# Side-chain changes in a nanobody against prefoldin subunit 6

The target is prefoldin subunit 6 from Planoprotostelium fungivorum, and the binder is a 114-residue nanobody. The site combines two helical stretches of the target with a short strand and the loop that follows it.

Target sequence: MQAIQALQVRLEAELKEFRSLQKQIGNYQNSRAQYLTQVNENDMVKKELELVEADGEIFKLIGPALIKQEKTEALSNVNKRLEFIKGELKKVDTTIGDLEKKSEDKKNKVMELQQQMQQLASKQQQ

Starting nanobody: QVQLQESGGGLVQAGGSLRLSCAASGSDISFKFMGWYRQAPGKQREFVAISAGLNPRNAGSVKGRFTISRDNAKNTVYLQMNSLEPEDTAVYYCNVDQLLSEYWGQGTQVTVSA

Structure prediction before any mutation:
Amino acid sequence: MQAIQALQVRLEAELKEFRSLQKQIGNYQNSRAQYLTQVNENDMVKKELELVEADGEIFKLIGPALIKQEKTEALSNVNKRLEFIKGELKKVDTTIGDLEKKSEDKKNKVMELQQQMQQLASKQQQ
Amino acid sequence: QVQLQESGGGLVQAGGSLRLSCAASGSDISFKFMGWYRQAPGKQREFVAISAGLNPRNAGSVKGRFTISRDNAKNTVYLQMNSLEPEDTAVYYCNVDQLLSEYWGQGTQVTVSA
Repeated sequence: MQAIQALQVRLEAELKEFRSLQKQIGNYQNSRAQYLTQVNENDMVKKELELVEADGEIFKLIGPALIKQEKTEALSNVNKRLEFIKGELKKVDTTIGDLEKKSEDKKNKVMELQQQMQQLASKQQQ
Repeated sequence: QVQLQESGGGLVQAGGSLRLSCAASGSDISFKFMGWYRQAPGKQREFVAISAGLNPRNAGSVKGRFTISRDNAKNTVYLQMNSLEPEDTAVYYCNVDQLLSEYWGQGTQVTVSA
């Protein structure tokens, strides 16, 4: 009786941790999706800037003022932002991978505890 | 048009802490690049911190002492400043940069005394 009860307590704790890991993974996946949206939006701006001809003018709205931008500088700024976002994506992907590994380990632990409880229940029926 | 209003600046002793707020109006700041900058007397404006998306990972923490955060429900961005030093004395500005447009707040003064 105490052995089965001890396993039940341990099983509940492992299940709680598994659910916590799944919630964390979901949060990071949502952040990842938002960063991907930003990559797509900034890449569209980059493609539009690349199409501006040599005599074309680019303006940036800063507060109430339109400020002329040099094409090479505007492209440099978009590329720096893309590099930053892609760096953040790498960090998120690494974290998701680590959490998924922990989640799989907890899933396996839960299965082990369930098997041990079944074995103990069978012995007590004897 | 986005309007930004900073608050929370003031005078603080070295080693102290302050939390700056930047309330935004006129647009939802969710998924926008929000940043903090500062300008000390006689110096150019410098980058402090940036937050992008719903769950920002701060790339611009100053010496690990500053933390940017946001509350999208309040349309507000925060800068938690800990272990303040006299060198942190500056006007702190909130910014949103949308690549072809950007908006700035009026700034809030932070003064750190020895």

All structures and binding outcomes here are computed by a model, and none is measured in the laboratory. Residues are numbered sequentially along each chain, not by an antibody scheme.

At the start, the nanobody's CDR1 loop rests against the target's helices, while CDR3 reaches both the helices and the strand. Each round alters the nanobody and compares the variant with the working design, the best one so far.

## Round 1: L54Q

Leu54, in CDR2, has no steady contact with the target. Replacing it with glutamine is predicted to be deleterious. The variant has no reliable pose, and the contacts do not explain the loss.

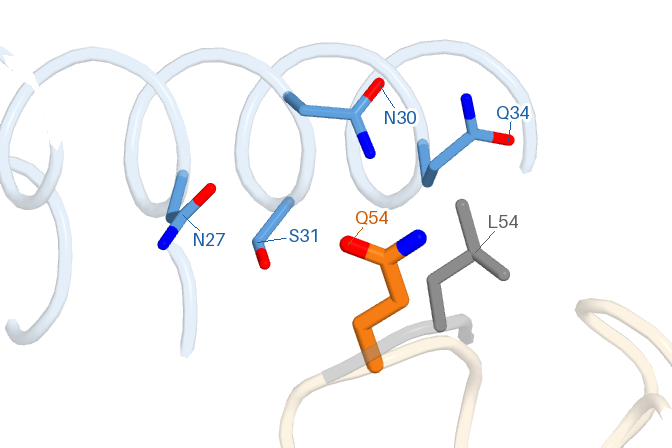
L54Q laid onto the earlier pose near target Asn27, Asn30, Ser31 and Gln34, with the old side chain gray, the new one orange and target residues blue. These views use one predicted model apiece and draw its polar contacts as dashes; a bond that most other predictions lack is treated as absent in the text.

## Round 2: R57K

Arg57 of CDR2 only grazes target Glu88. Lysine here is predicted to be neutral and is not kept. It preserves the positive charge at a marginal contact, which may be why little changes, although the variant's placement is uncertain.

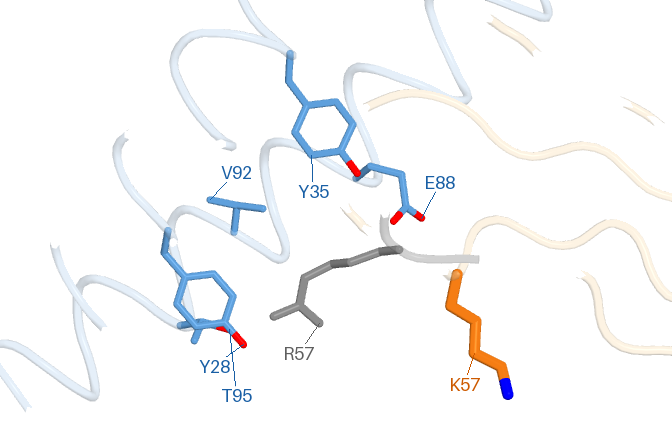
R57K with target Tyr28, Tyr35, Glu88, Val92 and Thr95.

## Round 3: L99D

Leu99 of CDR3 packs against target Asn42, Val78 and Arg81. Aspartate gives a predicted loss, with no dependable pose. Even with an arginine nearby, a short charged group is probably a poor substitute for leucine's nonpolar bulk.

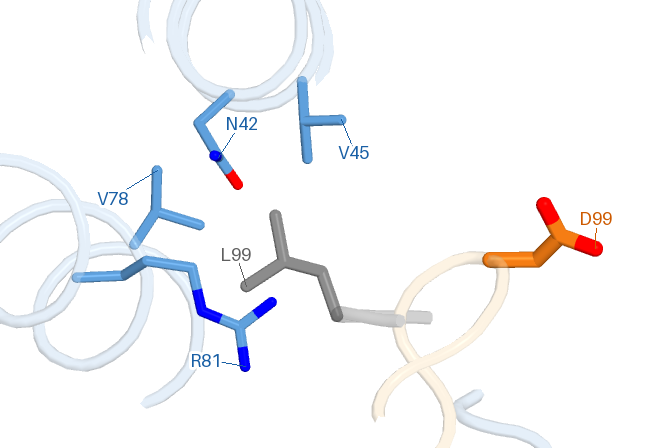
L99D laid onto the earlier pose, with target Asn42, Val45, Val78 and Arg81.

## Round 4: F33L + L100I

Phe33 of CDR1 lies against target Arg81, Phe84 and Ile85, and Leu100 of CDR3 forms a backbone hydrogen bond with target Leu61. Together the changes are predicted to be deleterious, and the model cannot place the variant with confidence. The missing aromatic ring or isoleucine's branching next to the backbone could be responsible.

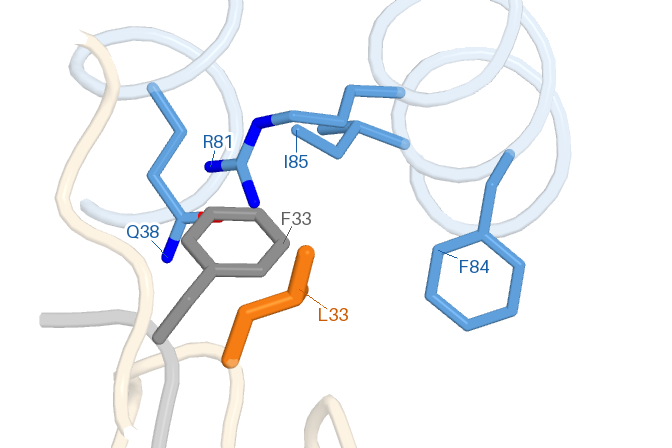
F33L with target Gln38, Arg81, Phe84 and Ile85.

## Round 5: G53S + P56N

Neither Gly53 nor Pro56, both in CDR2, touches the target consistently. The result is a predicted loss without a clear pose. Glycine and proline have unusual backbone preferences, so replacing them may alter the loop's shape.

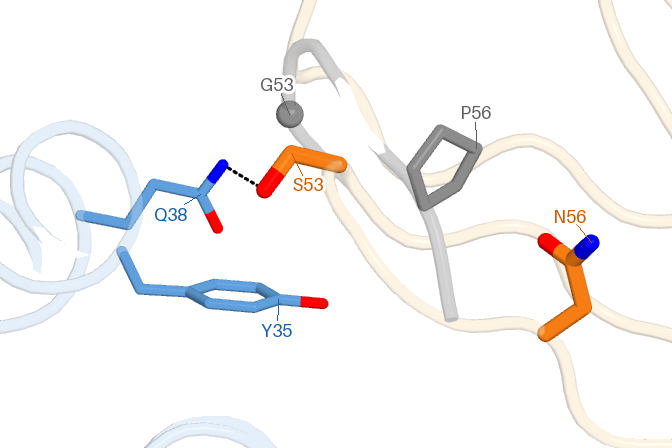
G53S + P56N with target Tyr35 and Gln38.

## Round 6: S101T

Ser101 of CDR3 sits against target Leu61. Threonine is predicted to be deleterious and leaves the pose unresolved. Its branch close to the backbone may fit badly where CDR3 runs along the target's strand.

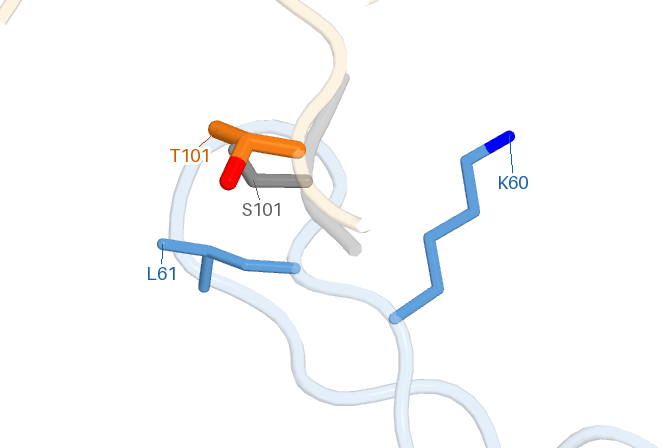
S101T with target Lys60 and Leu61.

## Round 7: F31R

The nanobody's Phe31, in CDR1, packs on target Gln34 and hydrogen-bonds through its backbone to Gln38. Arginine makes no appreciable predicted difference, so phenylalanine stays. Arg31 merely brushes target Thr37 and Gln38, but nanobody Ala52 gains a backbone hydrogen bond to Gln38, perhaps offsetting the lost contacts.

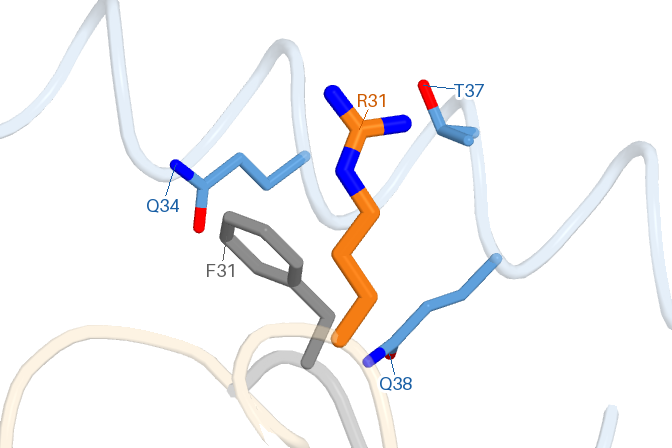
F31R with target Gln34, Thr37 and Gln38.

## Round 8: E102Q

Glu102 of CDR3 forms a salt bridge with target Lys60, packs on Lys60 and Ile62, and makes backbone hydrogen bonds with Leu61 and Gly63. Glutamine brings a predicted loss and no trustworthy pose. It is nearly the same shape as glutamate but uncharged, which suggests that the salt bridge matters.

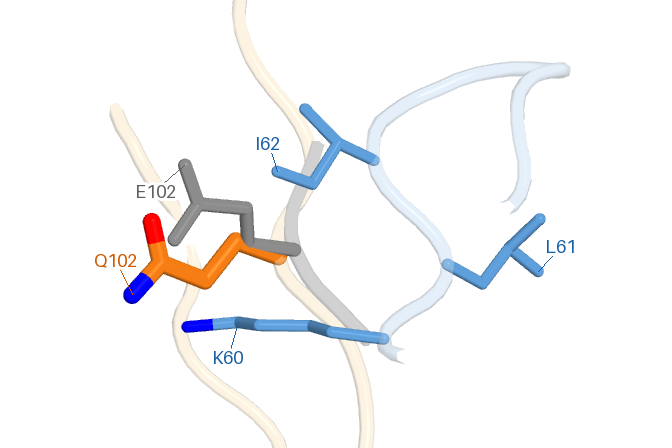
E102Q laid onto the earlier pose, with target Lys60, Leu61 and Ile62.

## Round 9: L100D + S101D

Nanobody Leu100 and Ser101 both meet target Leu61, the first through a backbone hydrogen bond and the second through packing. Two aspartates here are predicted to be deleterious, and no firm pose emerges. Either could be responsible, perhaps by adding negative charge to a loop that already carries Asp97 and Glu102.

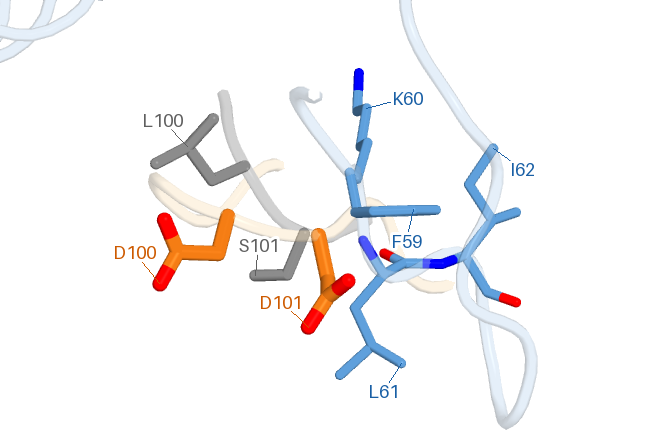
L100D + S101D laid onto the earlier pose, with target Phe59, Lys60, Leu61 and Ile62.

## Round 10: R57Q + D97E

Nanobody Arg57 lightly touches target Glu88. Asp97, in CDR3, forms salt bridges with target Lys60 and Arg81, plus a backbone hydrogen bond to Arg81. The pair produces a predicted loss, with uncertain placement. Glutamate may be too long to sit between the two positive side chains, though removing the charge at 57 could also contribute.

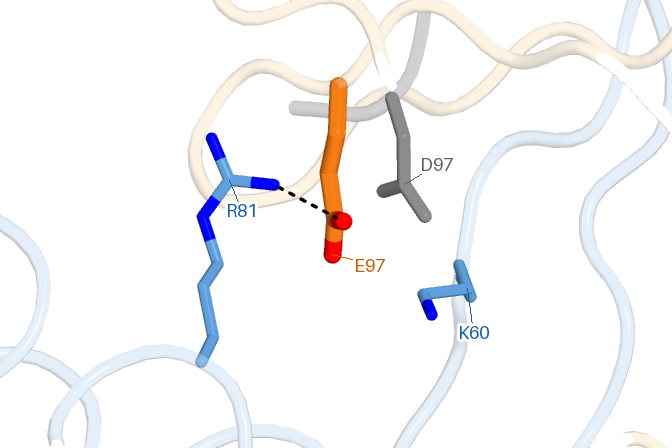
D97E with target Lys60 and Arg81.

## Round 11: L100R

Nanobody Leu100 engages the target through its backbone hydrogen bond with Leu61. Arginine yields a predicted gain, and this variant becomes the working design.

Arg100 retains that bond and adds a salt bridge to target Glu48. A long, positive side chain apparently reaches an acidic partner that leucine leaves unused. The same partner could disfavor the aspartate of round 9.

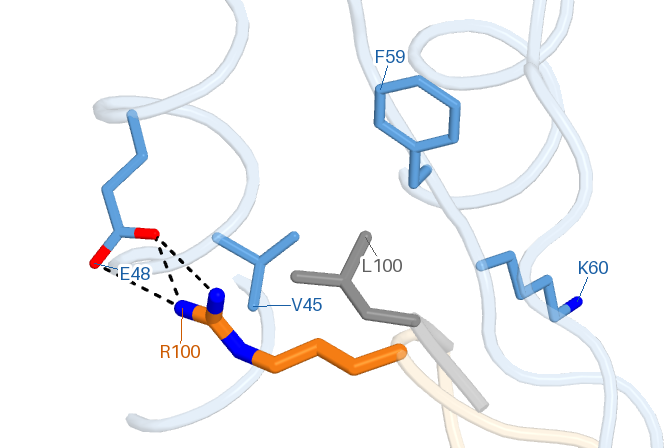
L100R with target Val45, Glu48, Phe59 and Lys60.

## Round 12: F33P + S101T

Nanobody Phe33 covers target Arg81, Phe84 and Ile85, while Ser101 contacts Leu61. A large predicted loss follows, and the pose is undetermined. S101T is already unfavorable alone in round 6, and proline probably adds to the cost by removing the aromatic surface and constraining the backbone.

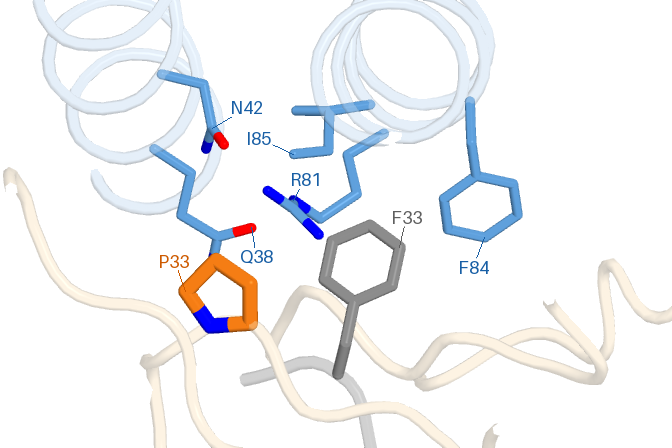
F33P with target Gln38, Asn42, Arg81, Phe84 and Ile85.

## Round 13: F31Y + S101D

In the working design, nanobody Phe31 packs on target Ser31, Gln34 and Tyr35 and keeps its backbone bond to Gln38. Ser101 still lies against target Leu61. The combination is predicted to be neutral and is set aside.

Tyr31 preserves those contacts and adds a hydrogen bond to target Ser31, while Asp101 still packs on Leu61. Both changes may be harmless, or their effects may cancel. Aspartate being tolerated at 101 here hints that L100D is the costlier change in round 9.

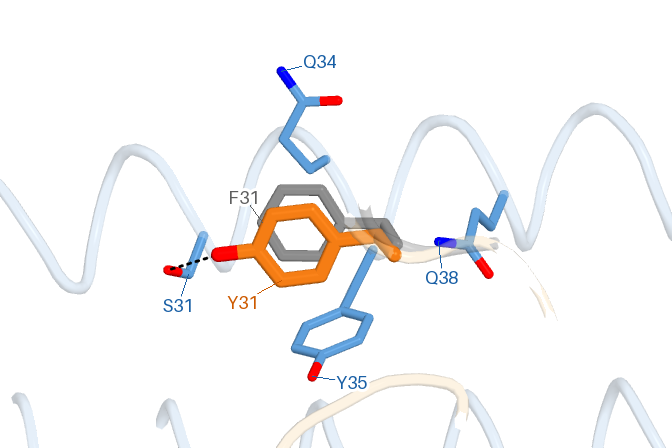
F31Y with target Ser31, Gln34, Tyr35 and Gln38.

## Round 14: A52L + L54S

In CDR2 of the working design, Ala52 touches target Phe84, and the backbone of Leu54 hydrogen-bonds to target Tyr35 and Glu88. The predicted gain is large, and both changes are carried forward.

Leu52 packs against Tyr35, Phe84 and Ile85, plausibly filling a hydrophobic space too big for alanine. Ser54 gives up the bond to Tyr35 but holds Glu88 through both backbone and side chain. Given the result with glutamine in round 1, polarity alone seems insufficient at 54, and small size may matter. Neither change is tested alone, so the credit belongs to the pair.

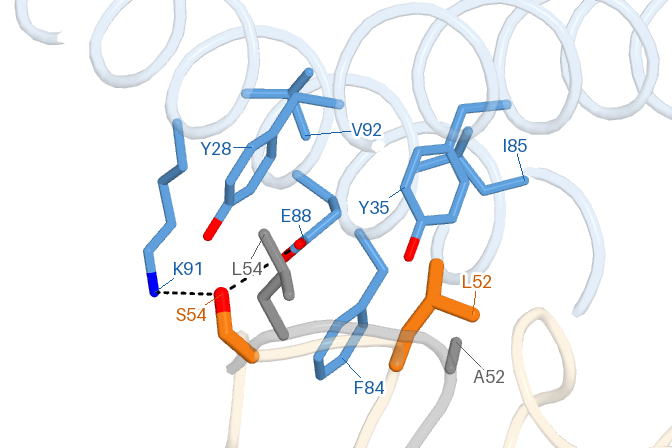
A52L + L54S with target Tyr35, Phe84, Ile85, Glu88 and their neighbors.

## Round 15: S30E + N55T

Ser30 of CDR1 has no stable target contact, and Asn55 of CDR2 packs on target Phe84. This pair is predicted to be beneficial and joins the working design.

Glu30 only skims target Tyr35. Thr55 stays against Phe84 and adds hydrogen bonds to Glu88 and Lys91. Threonine's mix of methyl and hydroxyl groups seems suited to this border between aromatic and charged residues, although its effect cannot be separated from that of Glu30.

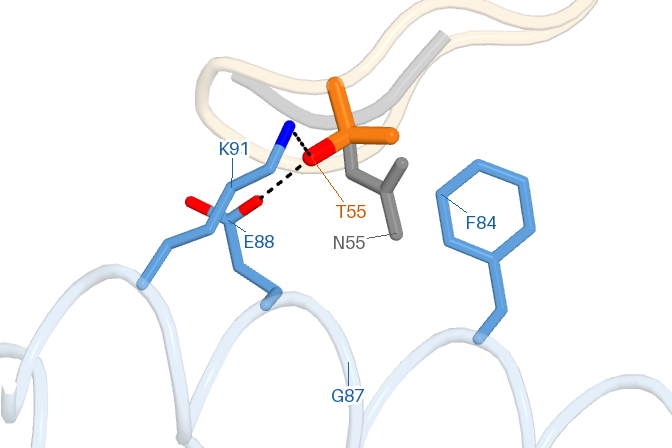
N55T with target Phe84, Gly87, Glu88 and Lys91.

## Round 16: F33I + G53Y

Nanobody Phe33 rests on target Arg81, Phe84 and Ile85, and Gly53 makes glancing contact with Tyr35 and Glu88. These changes are predicted to be strongly deleterious, with no convincing pose. Isoleucine lacks the flat ring, and tyrosine may crowd or reshape CDR2, so either could account for the loss.

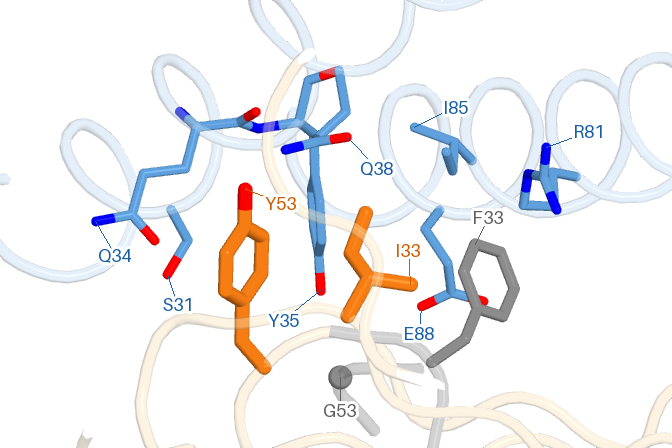
F33I + G53Y with target Tyr35, Gln38, Arg81, Ile85, Glu88 and their neighbors.

## The resulting design

The best design comes from round 15 and carries S30E + A52L + L54S + N55T + L100R. It shows a large predicted gain over the start, and its modelled interface is moderately confident.

Final nanobody: QVQLQESGGGLVQAGGSLRLSCAASGSDIEFKFMGWYRQAPGKQREFVAISLGSTPRNAGSVKGRFTISRDNAKNTVYLQMNSLEPEDTAVYYCNVDQLRSEYWGQGTQVTVSA

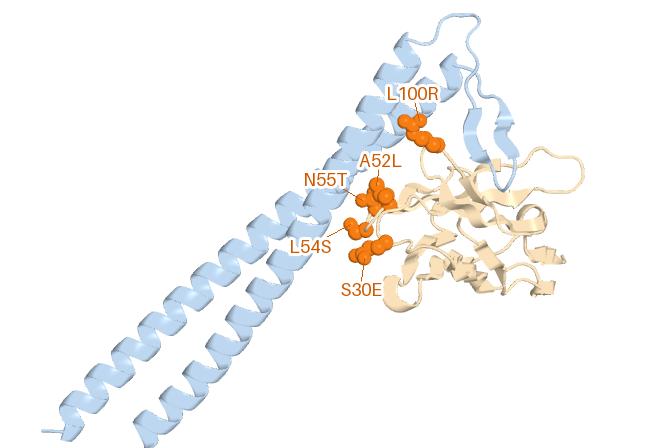
The whole final complex, with the target pale blue, the nanobody pale orange and side chains that differ from the start as orange spheres.

## What this target wants from a binder

On the helices, the predictions favor hydrophobic cover with small hydrogen-bonding residues at its edge. Nanobody Phe33 and Leu52 share target Phe84 and Ile85, with Ile50 and Arg57 also against Phe84. Ser54 and Thr55 bond to target Glu88, and Thr55 also to Lys91. Leu99 supplies nonpolar bulk against target Glu41, Asn42, Val45 and Arg81. Position 31 appears more tolerant.

Along the strand, they favor backbone pairing with target Leu61 and Gly63, supported by matched charges. That means aspartate at 97 for target Lys60 and Arg81, glutamate at 102 for Lys60, and arginine at 100 for Glu48.

The predictions argue against aspartate at 99, threonine at 101, glutamine at 54 and removing the charge at 102. Every variant that replaces Phe33, Gly53, Pro56 or Asp97 is also a predicted loss, but each carries a second change, so the case for preserving those residues is less direct.